Q: What surface does this nanobody cover on its target, a DUF4871 domain-containing protein from Paenibacillus?

The target is: MKKVLLVISVLLLFVSCKSNTETEDKLSPVFYSNGIALIGVEGTIGILGPEFIANKVNKYMWHFWGTSDELALRPFRVEAINLNTEQKVKALVENGGTPQEELVWEYDSIAGPNNGADAHVPSNLKLPLAGIWQLDAYLGGKHKGSIVVEVNEE

The starting binder is: EVQLVESGGGVVQPGGSLRLSCAASGFTSNGLFMYWYRQAAGIERELIASISSSGSTYYVKSVKGRFTISRDNSENTMYLQMNSLRAEDTGLYYCAKLIFYRTSDGYYASLDRKYWGQGTLVTVSS

Here is the predicted structure of the unmutated complex.
Amino acid sequence: MKKVLLVISVLLLFVSCKSNTETEDKLSPVFYSNGIALIGVEGTIGILGPEFIANKVNKYMWHFWGTSDELALRPFRVEAINLNTEQKVKALVENGGTPQEELVWEYDSIAGPNNGADAHVPSNLKLPLAGIWQLDAYLGGKHKGSIVVEVNEE
Amino acid sequence: EVQLVESGGGVVQPGGSLRLSCAASGFTSNGLFMYWYRQAAGIERELIASISSSGSTYYVKSVKGRFTISRDNSENTMYLQMNSLRAEDTGLYYCAKLIFYRTSDGYYASLDRKYWGQGTLVTVSS
Repeated sequence: MKKVLLVISVLLLFVSCKSNTETEDKLSPVFYSNGIALIGVEGTIGILGPEFIANKVNKYMWHFWGTSDELALRPFRVEAINLNTEQKVKALVENGGTPQEELVWEYDSIAGPNNGADAHVPSNLKLPLAGIWQLDAYLGGKHKGSIVVEVNEE
Repeated sequence: EVQLVESGGGVVQPGGSLRLSCAASGFTSNGLFMYWYRQAAGIERELIASISSSGSTYYVKSVKGRFTISRDNSENTMYLQMNSLRAEDTGLYYCAKLIFYRTSDGYYASLDRKYWGQGTLVTVSS
């Protein structure tokens, strides 16, 4: 009994730790998909859009690769973390550029294939401060990928 | 072996100055940012300042204007110049560097996962 429990515990630890390699902090690289420059992780997640400028709403298109089951999950959620201040904020925008502009955690819809990706999400984003930001993307509460970007001062 | 080593702590009078250093070793490149934390007796560590590789800085309200963070990327060293010290600045001062992970999901970090130094003690006594 104790030996069997020990084996099970060891197997669970290997599964939980297998996928991660410690690395030094870096901005997410540029890669190309169907001739379009994206920032992210080739084959997983990529963002298309202009330079990030603090406190400005701009349009950014998210791109995802994965199975149909994975990409059917809802909602699409973004958690933006300023790595300088350690603050986590809403970054997705609804009603951008109007008096009813609102920062939200989530959008309820994901669109089909685009730019060589299996799915995409048009979005408006607003990040309130300059600095280095981690954008964590979730589909149906499951982490899909992360993108580390620099946000410039106005 | 990744190590962060703080130095420069000591005893000073109120209104005095100290300069803390954090030497980093075992890293293959300069990081995007590094942190200073402090811990008073009986209190959890608190973030007090951070600096990015591009020189962007952040300070908490209680130290802004009195403390200056800087870094020397060529020596992989971070500094904290502490001026106009007060009794409430007494505590252990730690440098920290966020741990990043590379997976198929990208580069990411959790704010709860850091490399830490051993701390250097600062005492401001009247």

A: It covers an acidic target loop, T21 to D25, the stretch from I81 to E86, and strand residues including Q134 and S146. The binder's CDR3 loop supplies much of the contact, joined by CDR1, CDR2 and the framework. Nothing here is measured: structures and binding effects alike are computational predictions.

Q: The start is our first baseline. Binder L32 and S104 make backbone hydrogen bonds to target D25 and T44, respectively. Does L to I at position 32, with S to P at position 104, make it a weaker binder?

A: Yes, it is predicted to be far weaker, with no reliable pose. Proline restricts the backbone and isoleucine branches close to it, so either might distort a contacting loop.

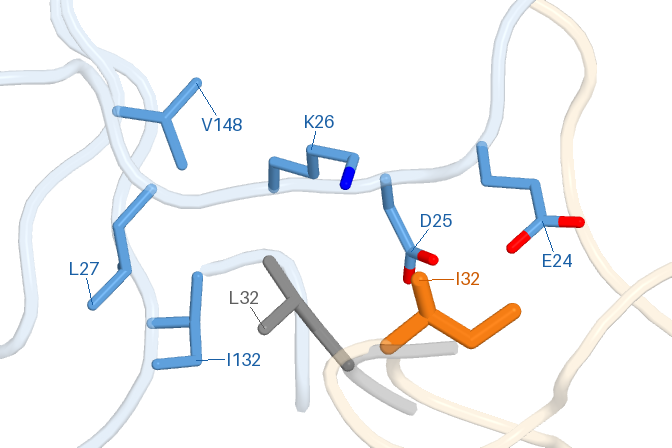
L to I at position 32, overlaid on the baseline pose near target D25 and K26, with the old side chain gray, the new one orange and target residues blue. Each close-up shows one of several predicted models, with close polar atoms joined by dashes; some don't hold up in repeat predictions, and the text doesn't count them.

Q: Binder Y101 rests against target N20 and E22. Does Y to N at position 101 help or hurt?

A: Neither, by prediction, so the baseline stays. N101 finds no lasting contact, and binder F100 and R102 lose their backbone pairing with target T23 and T21. Binder I99 also leaves target E22, while binder Y108 gains contact with target H143, which may partly compensate.

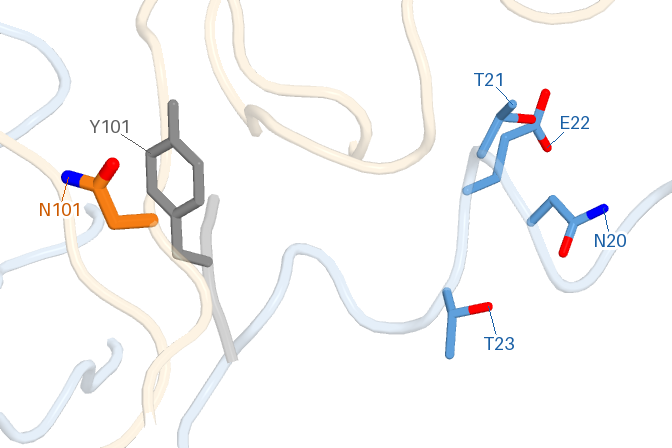
Y to N at position 101, with target N20 to T23.

Q: Binder A109 makes a backbone hydrogen bond to target Q134. Would ordering A to S at position 109, together with Y to N at position 101, give me a better binder?

A: No, a worse one is predicted, and its placement is uncertain. Since the change at 101 is about neutral alone, suspicion falls on the serine or the combination.

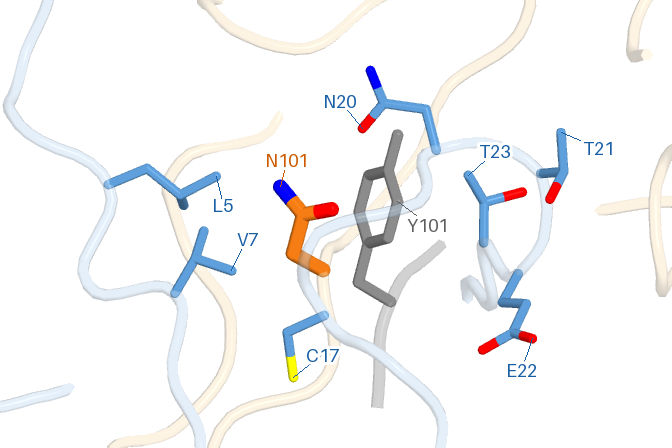
Y to N at position 101, with target residues including C17, N20 and E22.

Q: Binder F100 pairs its backbone with target T23 and lies against T23, D25 and L83, while binder T103 touches target N20. Would I regret ordering F to R at position 100 with T to Y at position 103?

A: Probably; computed binding gets much worse, and no dependable pose emerges. Arginine may be a poor substitute for a nonpolar ring beside target L83, though the bulky tyrosine could also be responsible.

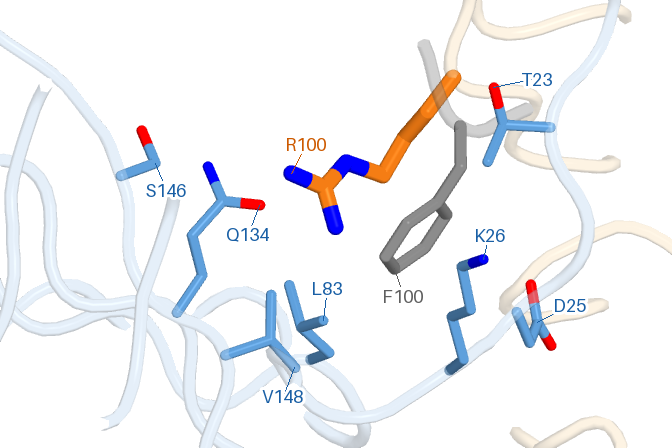
F to R at position 100, with target T23, D25 and L83.

Q: Take binder F100 again, along with Y101, which touches target N20 and E22. Is the mutant with F to V at position 100 and Y to R at position 101 a weaker or stronger partner?

A: Weaker, the prediction suggests, and its contacts are unresolved. Both mutants lacking F100 fare worse, which fits a useful role for the ring, but neither isolates it.

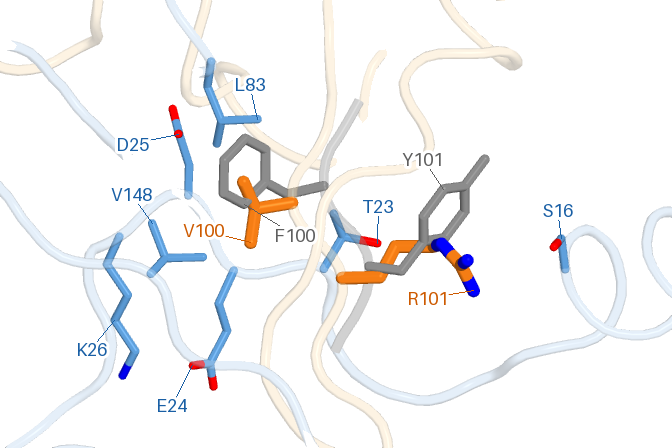
F to V at position 100 and Y to R at position 101, with target T23, D25 and L83.

Q: Binder F33 makes a backbone hydrogen bond to target D25 and leans on L83. True or false: F to W at position 33 would cost some binding.

A: True, a large loss is predicted, with no trustworthy pose. This change stands alone, and a likely explanation is that tryptophan is too large for the space beside target L83.

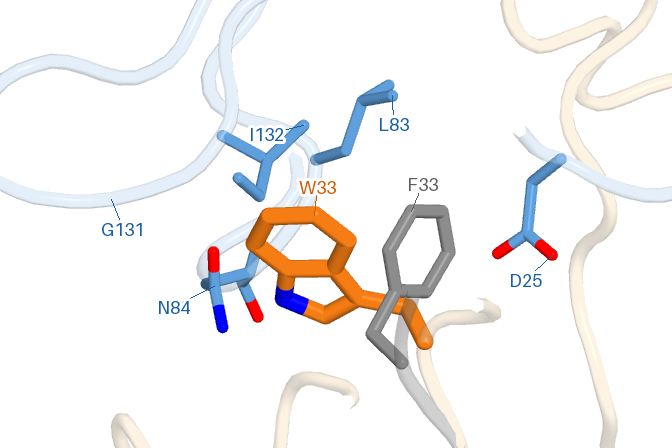
F to W at position 33, overlaid on the baseline pose near target D25, L83 and I132.

Q: Binder S56, in CDR2, only grazes target N84. Does S to I at position 56 make the binder weaker?

A: No, it is predicted to be stronger, and this mutant becomes the baseline. I56 settles against target A130 and G131. Those small residues plausibly leave a surface that a larger nonpolar side chain can cover and serine cannot.

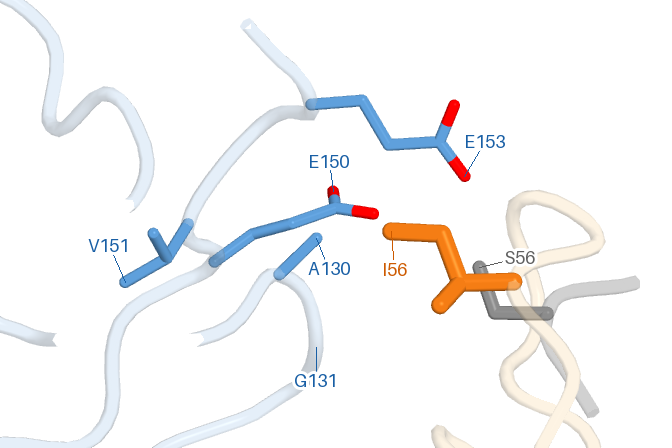
S to I at position 56, with target A130, G131 and E150.

Q: Binder S52 lightly brushes target N84 and I132, and binder Y101 still meets target N20 and E22. Does S to E at position 52, with Y to H at position 101, help or hurt?

A: It hurts predicted binding badly, leaving the pose uncertain. Position 101 tolerates asparagine, so glutamate beside nonpolar target I132 is the likelier problem, although histidine is not cleared.

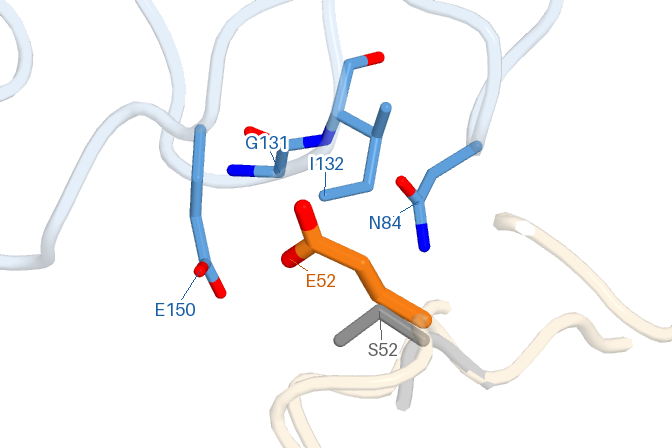
S to E at position 52, overlaid on the baseline pose near target N84, I132 and E150.

Q: In this baseline, binder G31 and S104 make only faint contact with target D25 and T44, respectively. Would ordering G to K at position 31 with S to H at position 104 give me a better binder than I have now?

A: Yes, a better one is predicted, and both changes enter the baseline. K31 hardly reaches target D25, H104 skims target V41 and T44, and binder F100 loses its packing against target T23. These contacts do not explain the gain.

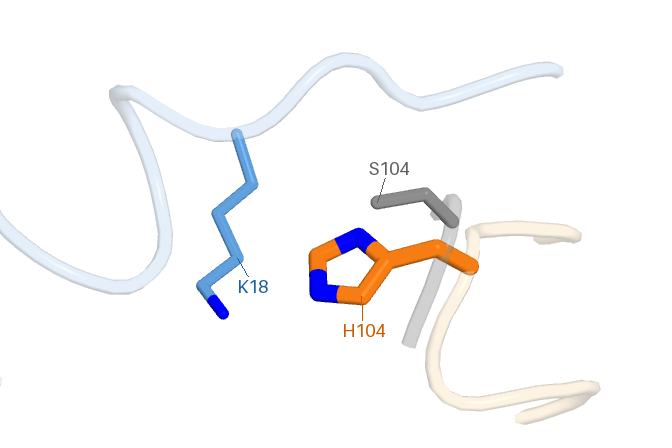
S to H at position 104, with target K18.

Q: Binder F33 now touches target L83, N84 and I132 and keeps its backbone bond to D25. Binder K97 forms a salt bridge with that same aspartate. Is F to K at position 33, with K to R at position 97, something I'd regret ordering?

A: Probably; modelled binding gets far worse, without a convincing pose. Lysine may bury a charge among nonpolar residues, or arginine may fit the salt bridge poorly despite keeping the charge.

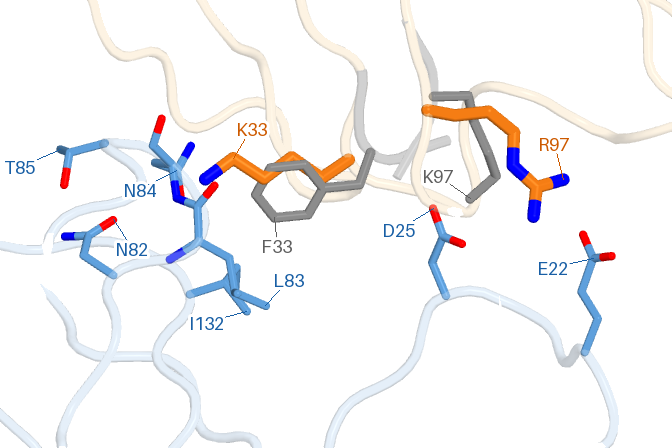
F to K at position 33 and K to R at position 97, overlaid on the baseline pose near target D25, L83 and I132.

Q: Binder L32 now scarcely meets target D25, and binder F33 has the contacts just described. Does L to A at position 32, with F to V at position 33, give a weaker or stronger partner?

A: Apparently neither, as computed, so the baseline stands. V33 keeps the backbone bond to target D25 but gives up the ring's packing, and binder S50 loses its bond to target N84. Meanwhile binder S54 bonds to target E150, binder I56 shifts from target E150 to A130, and binder F100 reaches target V148. These adjustments may offset the losses.

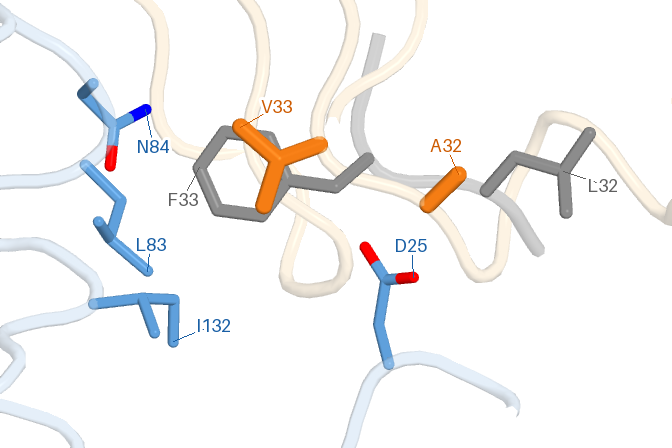
L to A at position 32 and F to V at position 33, with target D25, L83, N84 and I132.

Q: Binder K31 has only a glancing contact with target D25. True or false: K to G at position 31 would cost some binding.

A: True, much of the predicted binding is lost, so lysine stays. G31 also just grazes target D25. Binder L32 gains contacts with target D25 and K26, while binder S50 loses its bond to target N84 and binder Y115 its packing against target E22. Because H104 remains, this mutant isolates the value of K31. Its charge may attract the acidic loop from a distance, or glycine may leave CDR1 too flexible.

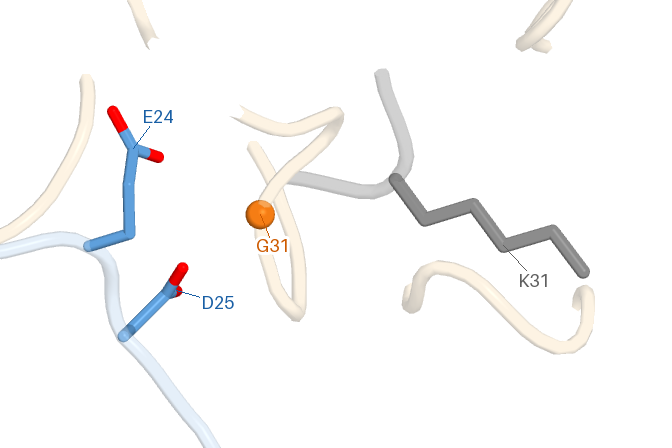
K to G at position 31, with the baseline binder overlaid on the mutant's pose near target E24 and D25.

Q: Binder S54 sits at the fringe of target I132 and E150, and binder T57 just reaches target N84. Does S to D at position 54, with T to S at position 57, weaken the binder?

A: Yes, greatly, according to the prediction, and the pose is unsettled. Repulsion between the aspartate and target E150 is plausible, but the change at 57 may contribute.

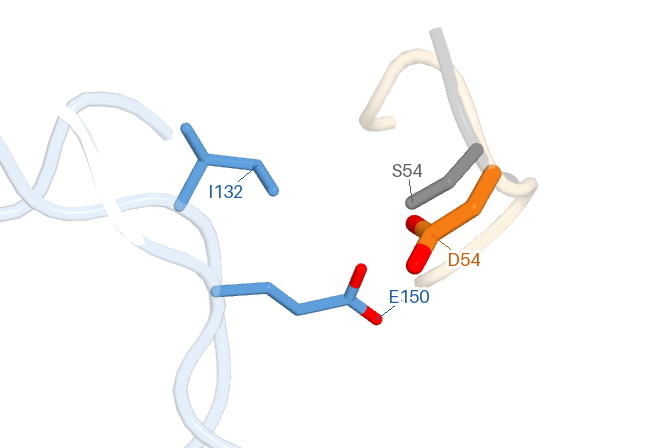
S to D at position 54, overlaid on the baseline pose near target I132 and E150.

Q: Binder D105 lies loosely beside target V41, T44 and H143 to S146. Binder F33 still bonds to target D25 and covers L83, N84 and I132. Does F to I at position 33, with D to G at position 105, help or hurt?

A: It helps predicted binding, and both changes join the baseline. I33 fits against target L83 and N84, while binder L32 takes over the backbone bond to target D25 and presses against D25 and K26. G105 forms a backbone-to-backbone hydrogen bond with target S146. Glycine may let CDR3 approach that strand, and isoleucine may let CDR1 resettle, but neither can be credited alone.

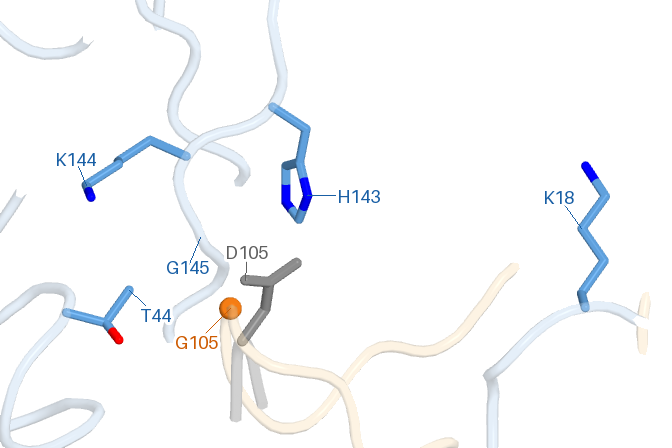
D to G at position 105, with target T44 and H143 to G145.

Q: Binder S52 now rests on target I132, and binder Y58 on target N84 and T85. Would ordering S to W at position 52 with Y to H at position 58 give me a better binder?

A: No, a far worse one is predicted. W52 reaches target D25 and K26 as well as I132, and H58 keeps the tyrosine's partners. Binder L32 loses its hold on target D25 and K26, with the backbone bond passing to binder I33. Tryptophan seems to displace L32, though an effect of histidine cannot be excluded.

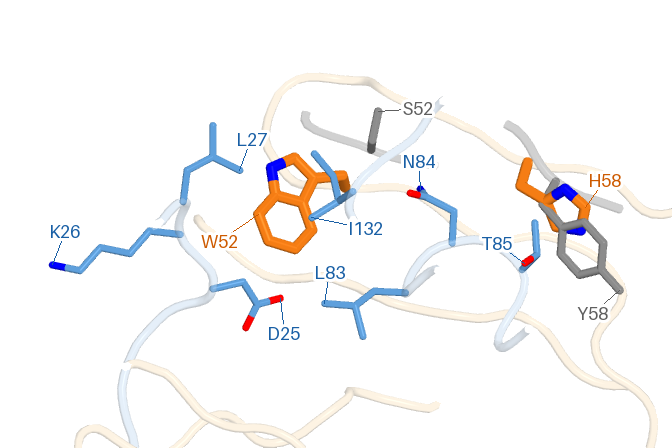
S to W at position 52 and Y to H at position 58, with target D25, K26, N84, T85 and I132.

Q: Which design ranks highest overall?

A: The one combining G to K at position 31, F to I at position 33, S to I at position 56, S to H at position 104 and D to G at position 105. It is predicted to bind far better than the start, and its interface is modelled with confidence.

Its sequence is: EVQLVESGGGVVQPGGSLRLSCAASGFTSNKLIMYWYRQAAGIERELIASISSSGITYYVKSVKGRFTISRDNSENTMYLQMNSLRAEDTGLYYCAKLIFYRTHGGYYASLDRKYWGQGTLVTVSS

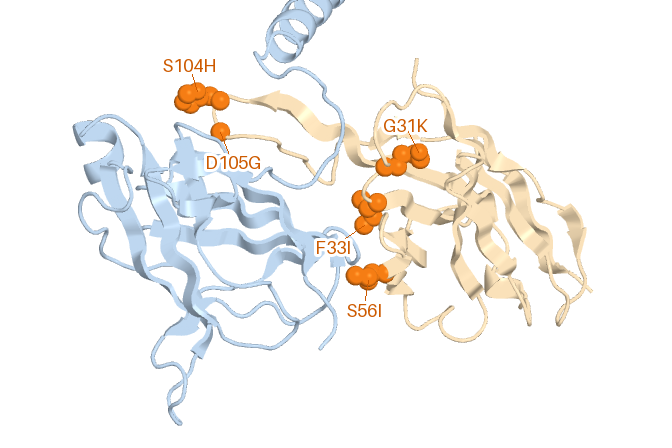
The whole final complex, with the target pale blue, the binder pale orange and side chains that differ from the start as orange spheres.

Q: What does this target want from a binder?

A: The predictions favor positive and hydrogen-bonding partners for its acidic residues. Binder K97 pairs with target D25, binder K114 and Y37 with target E86, and binder Y115 with target E22. Lysine is also strongly preferred to glycine at binder position 31, despite little direct contact.

The favored design uses its CDR3 backbone too, pairing binder F100, R102 and G105 with target T23, T21 and S146. Nonpolar side chains complete the fit: binder L32 against target D25 to L27, a moderately sized residue at binder position 33 against target L83, and isoleucine at binder position 56 over target A130 and G131.

On the binder, the predictions argue against tryptophan at 33. With less certainty, because these changes come in pairs, they also disfavor lysine at 33, acidic residues at 52 or 54, tryptophan at 52, proline at 104, serine at 109 and replacing F100.